Interviewer: The target is a type II toxin-antitoxin system HicA family toxin from Nostocales.

Target sequence: MGKLRVLSAREVCRILEENGFVQVRQRGSHIMMQMQTEDSTITVPIPNYEELRIGTLRSIIRQSGLPRVLFEVT

Starting nanobody: QVQLQESGGGLVQAGGSLRLSCAASGYTSSIRQTGWYRQAPGKEREFVAAINRNGGTGYADSVKGRFTISRDNAKNTVYLQMNSLKPEDTAVYYCAALTSIGSPDYDYWGQGTQVTVSS

Folding the sequences together gives this model.
Amino acid sequence: MGKLRVLSAREVCRILEENGFVQVRQRGSHIMMQMQTEDSTITVPIPNYEELRIGTLRSIIRQSGLPRVLFEVT
Amino acid sequence: QVQLQESGGGLVQAGGSLRLSCAASGYTSSIRQTGWYRQAPGKEREFVAAINRNGGTGYADSVKGRFTISRDNAKNTVYLQMNSLKPEDTAVYYCAALTSIGSPDYDYWGQGTQVTVSS
Repeated sequence: MGKLRVLSAREVCRILEENGFVQVRQRGSHIMMQMQTEDSTITVPIPNYEELRIGTLRSIIRQSGLPRVLFEVT
Repeated sequence: QVQLQESGGGLVQAGGSLRLSCAASGYTSSIRQTGWYRQAPGKEREFVAAINRNGGTGYADSVKGRFTISRDNAKNTVYLQMNSLKPEDTAVYYCAALTSIGSPDYDYWGQGTQVTVSS
């Protein structure tokens, strides 16, 4: 299992954008990212920080349903 | 240096359909996402739908299953197909373009087009 990158909110939003998410609104300090699936809607709140804590990044990855490798150091 | 021009608004009876168009000009290669927002009198502007350059789409809960966003890249135009229209869909509809993902605000806005749904 590879090492997670140190990522900003903007960098995470960019990864999500490239993988089917759209930015739908900002809610307080969070950028809301949404992906439509055939049966449902996935919405992931991204805290608008210049550096996300590792626990926050893990939670975003889990909520997004995206492969962890997209967020890893290569 | 992106300009957005909405068209297709009008008066329609409940249950009817309209298709809105958002034609983009200028530095359109910078657009990462195009969205539709709407504002009814006395209410805050609300998100309706968005499409990104990779084909990802998103919708407000109030319009899912009734509205469809699509894009024609050759024409630099984004469409909003609005079916099964209801009086509560009455609003000015704005097209907006986002050139920097993760920014709190869309960078460019059209002038708006009125949609009125009569009962």

Designer: All structures and binding effects here are computed predictions, not measurements.

Interviewer: Numbering sequentially along each chain, the first variant changes the binder's glutamine 33 to glutamate and asparagine 52 to leucine. What happens?

Designer: In CDR1, Gln33 lies against target Val22 and Gln23, hydrogen bonding to the latter's backbone. In CDR2, Asn52 bonds to the target's Phe21 backbone and touches Val22. Predicted affinity falls sharply, and no reliable pose emerges. Both replacements lack side-chain hydrogen bond donors, which may explain it.

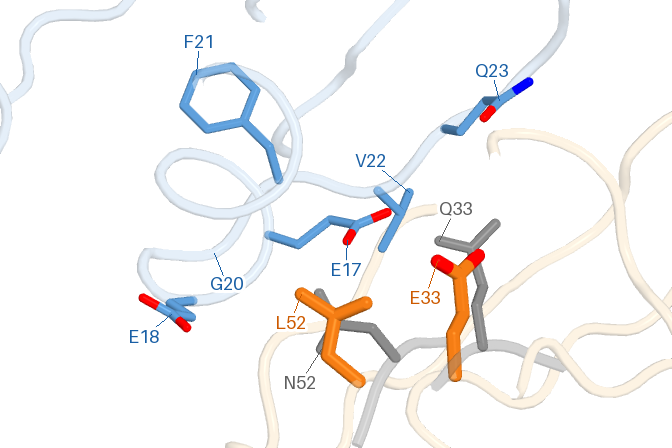
Glutamine 33 to glutamate and asparagine 52 to leucine, with old side chains gray, new ones orange, and target residues including Phe21, Val22 and Gln23 blue. Each close-up shows one of several predicted models, with close polar atoms joined by dashes; only those that persist from model to model count as bonds in the text.

Interviewer: From the starting design again, what about arginine 32 to asparagine and leucine 98 to glutamine?

Designer: Arg32 in CDR1 forms a salt bridge with target Glu17, and Leu98 in CDR3 rests on target Gln23. This variant is expected to be a much weaker binder. Its placement is uncertain; losing either the charge pair or the packing could be responsible.

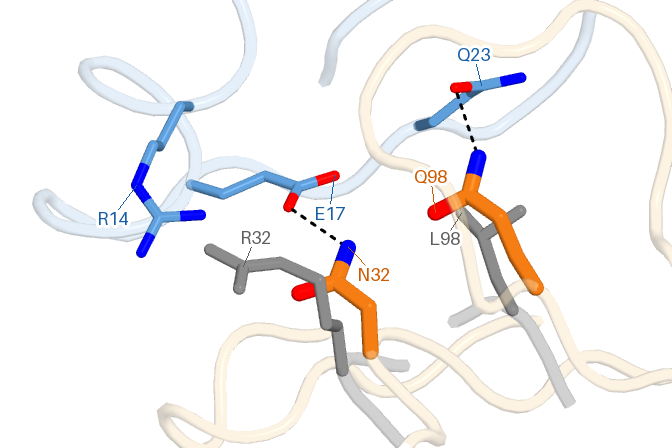
Arginine 32 to asparagine and leucine 98 to glutamine, with target Arg14, Glu17 and Gln23.

Interviewer: And asparagine 54 to phenylalanine with proline 104 to leucine?

Designer: Asn54 in CDR2 only grazes target Glu17 and Glu18, as Pro104 in CDR3 does target Arg10 and Gln26. The pair is predicted to be beneficial, giving a new lead. Phe54 lies against both helix glutamates, and Leu104 against Gln26. Binder Lys64 and Ile101 also gain contacts with target Gln36 and Met33, respectively. The larger hydrophobic side chains probably cover more surface, though their contributions can't be separated.

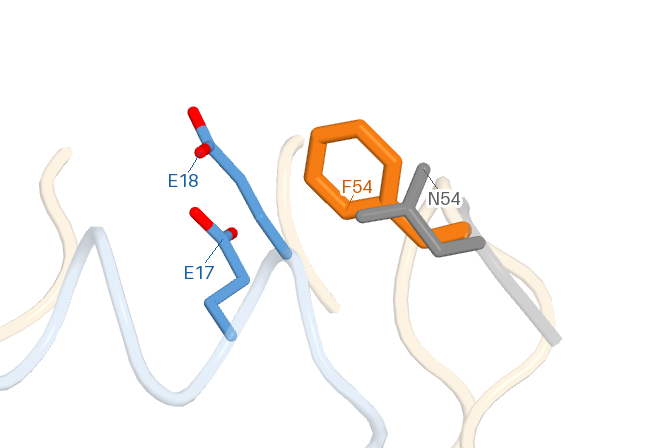
Asparagine 54 to phenylalanine, beside target Glu17 and Glu18.

Interviewer: On that lead, how about phenylalanine 54 to lysine, leucine 98 to serine and leucine 104 to glutamine?

Designer: Phe54 covers the target's two glutamates, while the leucines meet its Gln23 and Gln26. The variant is predicted to bind far worse, with no dependable pose. Although those target residues are polar, their carbon segments may favor nonpolar neighbors.

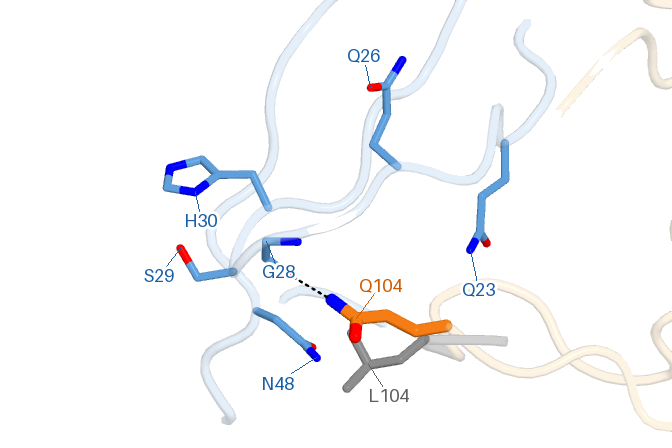
Leucine 104 to glutamine, with target residues including Gln26, Ser29 and Asn48.

Interviewer: What comes of asparagine 52 to proline and arginine 53 to leucine?

Designer: In the current lead, Asn52 bonds to the backbone of target Glu17 and Phe21, while Arg53 just brushes Glu17. The edits are predicted to be strongly deleterious. No convincing complex forms, perhaps because proline cannot donate those hydrogen bonds and may distort CDR2.

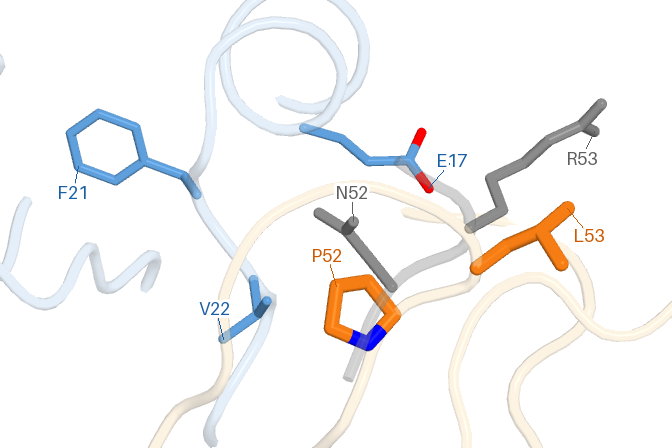
Asparagine 52 to proline and arginine 53 to leucine, near target Glu17, Phe21 and Val22.

Interviewer: Take asparagine 52 to leucine, phenylalanine 54 to asparagine and leucine 104 to proline.

Designer: Asn52 supplies those backbone bonds, Phe54 covers the target's glutamates, and Leu104 meets its Gln26. Predicted affinity falls steeply. Leu52 still touches target Glu17 and Val22 but makes no hydrogen bonds, while Asn54 and Pro104 hardly reach the target. Framework contacts also rearrange. Both lost bonds and lost packing plausibly contribute.

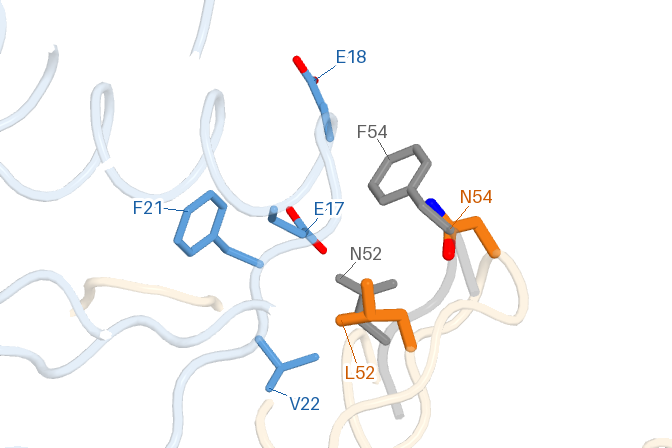
Asparagine 52 to leucine and phenylalanine 54 to asparagine, with target Glu17, Glu18, Phe21 and Val22.

Interviewer: What about threonine 57 to glutamine and tyrosine 59 to tryptophan, both in CDR2?

Designer: Thr57 skims target Val22 and Gln36. Tyr59 leans on Gln36 and bonds through its own backbone to target Gln34. This variant is predicted to bind more tightly and becomes the current lead. The new residues make the same contacts, and binder Asn52 loses its packing against target Glu17, so the contacts don't explain the gain.

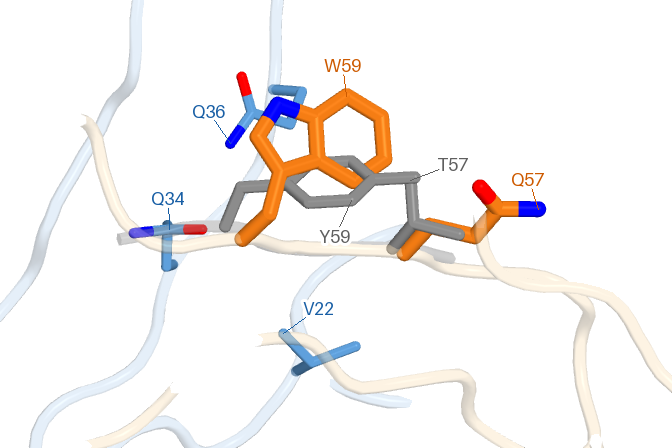
Threonine 57 to glutamine and tyrosine 59 to tryptophan, with target Val22, Gln34 and Gln36.

Interviewer: And glutamine 33 to asparagine with glycine 56 to serine?

Designer: Gln33 packs against target Val22 and Gln23 and bonds to the Gln23 backbone; Gly56 in CDR2 scarcely meets target Gly20 and Val22. Predicted affinity rises, and both edits carry forward. The shorter Asn33 keeps the bond without the packing, Ser56 adds a bond to the Gly20 backbone, and framework Phe47 gains contact with target Arg25. Binder Asn52 loses its bond to target Glu17, but the new hydroxyl may help offset that.

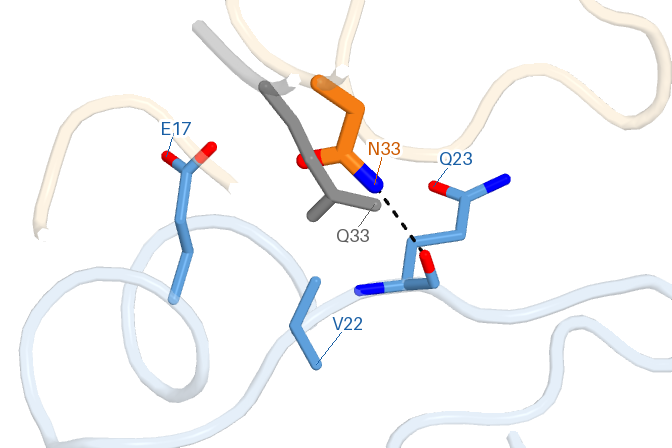
Glutamine 33 to asparagine, near target Glu17, Val22 and Gln23.

Interviewer: How do asparagine 52 to leucine and tryptophan 59 to tyrosine fare?

Designer: Asn52 holds the target's Phe21 backbone, and Trp59 contacts its Gln34 and Gln36. The result is expected to be a far weaker binder, with no trustworthy pose. Every variant replacing Asn52 so far has suffered, so I suspect its missing amide.

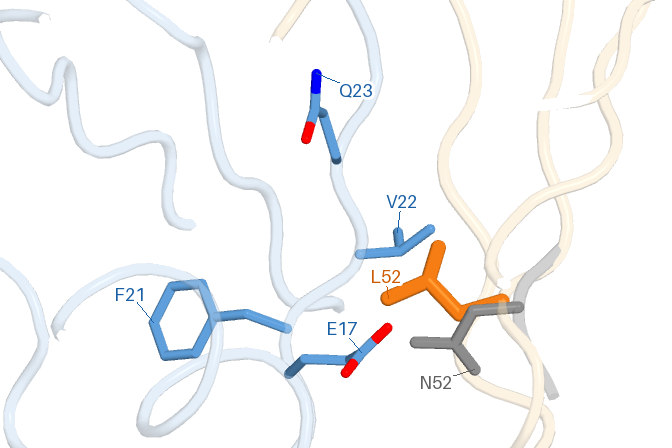
Asparagine 52 to leucine near target Phe21 and Val22, with the variant laid onto the earlier design's pose.

Interviewer: Take serine 29 to aspartate, tryptophan 59 to tyrosine and serine 100 to threonine.

Designer: The binder's Ser29, in CDR1, has no lasting target contact. Trp59 meets target Gln34 and Gln36, and Ser100 in CDR3 hydrogen bonds to target Arg10. The variant is predicted to bind better and takes over as the current lead. Asp29 remains unengaged, Tyr59 keeps only the backbone bond to Gln34, and Thr100 trades the Arg10 bond for packing. Binder Leu98 and Tyr106 lose contacts with target Gln23. Threonine's extra methyl might help, but the contacts give no clear explanation.

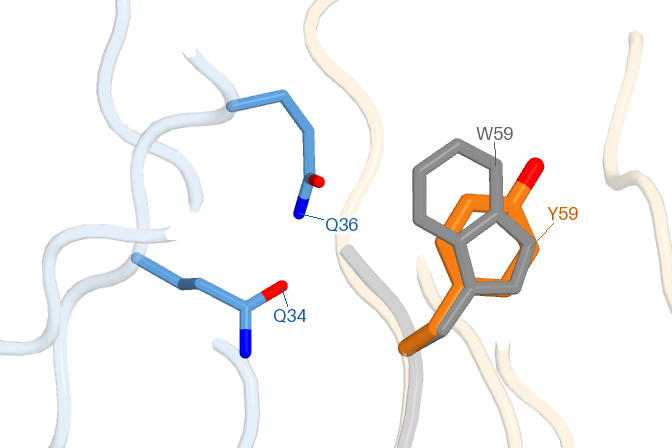
Tryptophan 59 to tyrosine, beside target Gln34 and Gln36.

Interviewer: What comes of serine 56 to arginine and tyrosine 106 to alanine?

Designer: Ser56 bonds to the target's Gly20 backbone, while Tyr106 in CDR3 grazes its Gln23 and Val24. Together the edits are predicted to be neutral, so the current lead stays. Arg56 lies against Gly20, Ala106 makes no consistent contact, and binder Ile101 loses some packing. Arginine's contact may compensate for the lost bond.

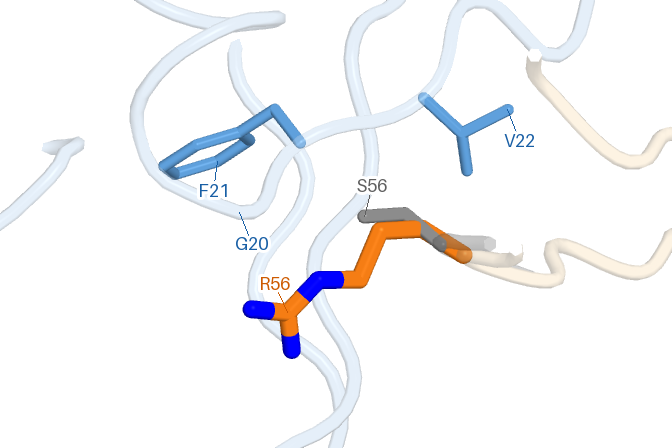
Serine 56 to arginine, with target Gly20, Phe21 and Val22.

Interviewer: And asparagine 33 to aspartate with tyrosine 59 to arginine?

Designer: Asn33 bonds to the backbone of target Gln23, and Tyr59's backbone bonds to target Gln34. This variant is predicted to bind much more weakly. Arg59 preserves its bond, but Asp33 loses its own and puts a negative charge near target Glu17. Repulsion and a missing donor are likely causes, consistent with the earlier Glu33 variant.

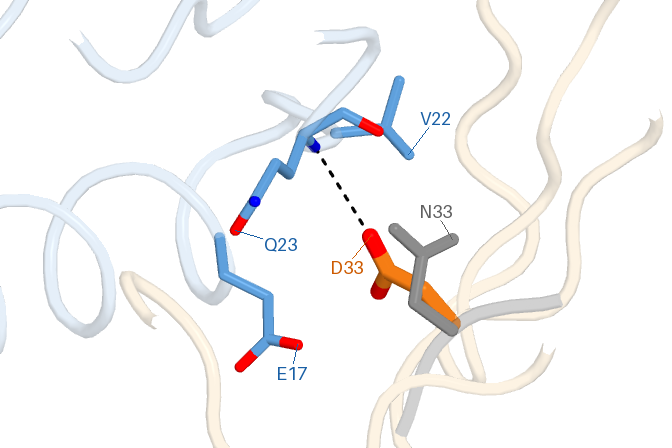
Asparagine 33 to aspartate, near target Glu17, Val22 and Gln23.

Interviewer: How about asparagine 52 to methionine and threonine 100 to glutamine?

Designer: Asn52 engages target Phe21 and Val22, and Thr100 rests against target Arg10. The combination is predicted to be severely deleterious, and its pose is unresolved. Methionine cannot replace the bond to Phe21, a plausible cause, though Gln100 may contribute.

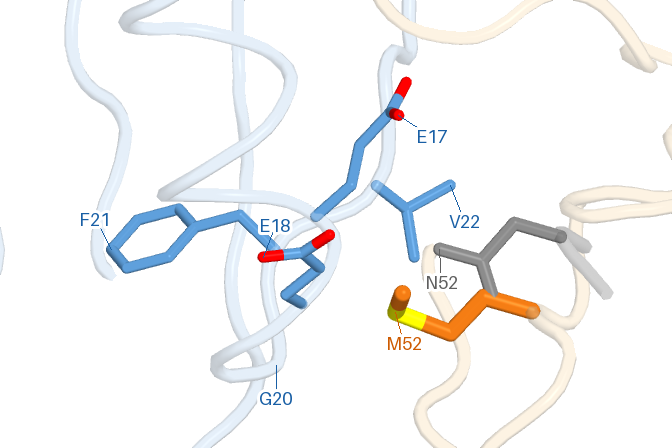
Asparagine 52 to methionine, with target residues including Glu17, Phe21 and Val22.

Interviewer: What about arginine 32 to tyrosine, serine 56 to isoleucine and threonine 100 to glycine?

Designer: In order, these residues pair with target Glu17, bond to its Gly20 backbone and touch its Arg10. Predicted affinity falls a long way, with no reliable placement. Ser56 was replaced earlier without net cost, whereas both variants lacking Arg32 fare badly, which tentatively implicates the salt bridge.

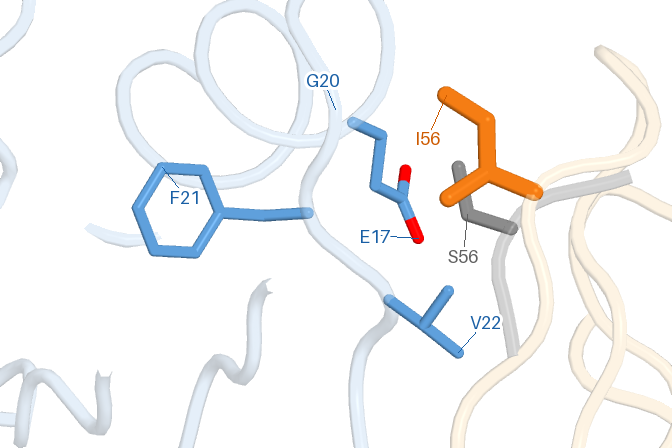
Serine 56 to isoleucine, with target Glu17, Gly20, Phe21 and Val22.

Interviewer: And isoleucine 101 to asparagine with glycine 102 to arginine, in CDR3?

Designer: Ile101 sits against target Cys13, Arg14 and Glu17 on the helix and Gln23 on the strand. Gly102's backbone bonds to Gln23. The variant is predicted to bind far worse. Asn101 has no stable contact, Arg102 merely brushes target Arg10, and binder Leu104's backbone now bonds to Gln23. The loop probably loses a hydrophobic anchor, and may lack room for a large side chain at 102.

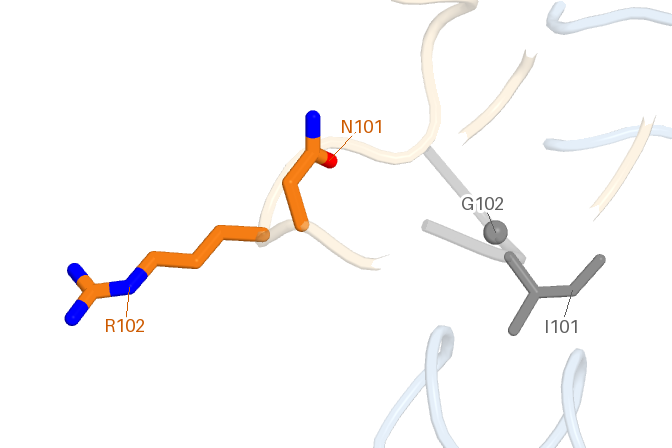
Isoleucine 101 to asparagine and glycine 102 to arginine, with the old binder laid onto the new pose.

Interviewer: How do isoleucine 101 to glutamate, glycine 102 to tyrosine and leucine 104 to glutamine fare?

Designer: Ile101 and Gly102 make the contacts just described, and in the current lead Leu104 touches target Gln26, Ser29, Ile31 and Asn48. This is expected to be a much weaker binder. The pose shifts, Glu101 and Tyr102 find no steady partners, and Gln104 only skims target Arg10. Lost hydrophobic packing and added bulk at 102 could both dislodge the loop.

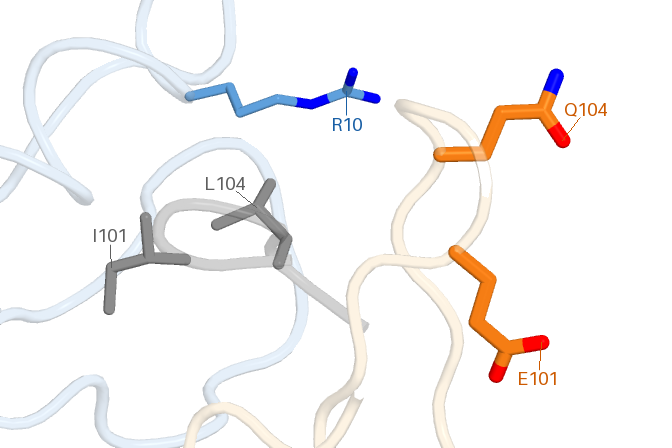
Isoleucine 101 to glutamate and leucine 104 to glutamine near target Arg10, with the old binder laid onto the new pose.

Interviewer: Which design is best overall?

Designer: The current lead, which differs from the start by Asp29, Asn33, Phe54, Ser56, Gln57, Thr100 and Leu104. It is predicted to bind far more tightly than the starting nanobody, with a confidently modelled interface.

Final sequence: QVQLQESGGGLVQAGGSLRLSCAASGYTDSIRNTGWYRQAPGKEREFVAAINRFGSQGYADSVKGRFTISRDNAKNTVYLQMNSLKPEDTAVYYCAALTTIGSLDYDYWGQGTQVTVSS

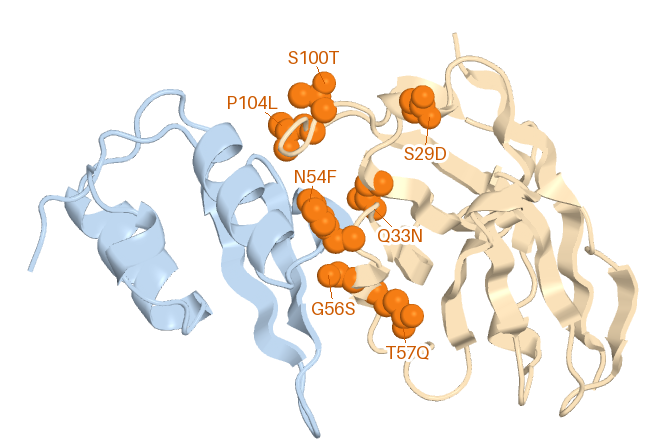
The final complex, with the target pale blue, the binder pale orange and side chains that differ from the start as orange spheres.

Interviewer: What does this target want from a binder?

Designer: The predictions favor compact hydrogen bond donors facing the target's backbone from Gly20 to Gln23: binder Asn52 and Asn33, plus Ser56, which seems more replaceable. The backbone of binder Gly102 and Ser103 also bonds to Gln23.

Along the target's helix, they favor a positive Arg32 opposite Glu17, with hydrophobic Ile101 and aromatic Phe54 covering the surface and Thr100 against target Arg10. Nonpolar Leu104 suits the patch around target Gln26 and Ile31. Framework Phe47 covers target Val24 and Arg25, while binder Tyr59 and Lys64 bond to target Gln34 and Thr41.

Because the edits come in groups, individual preferences remain inferences. Still, the predictions argue against replacing Asn52, removing Arg32, putting an acid at binder position 33, crowding position 102, or making the binder's hydrophobic contact residues polar.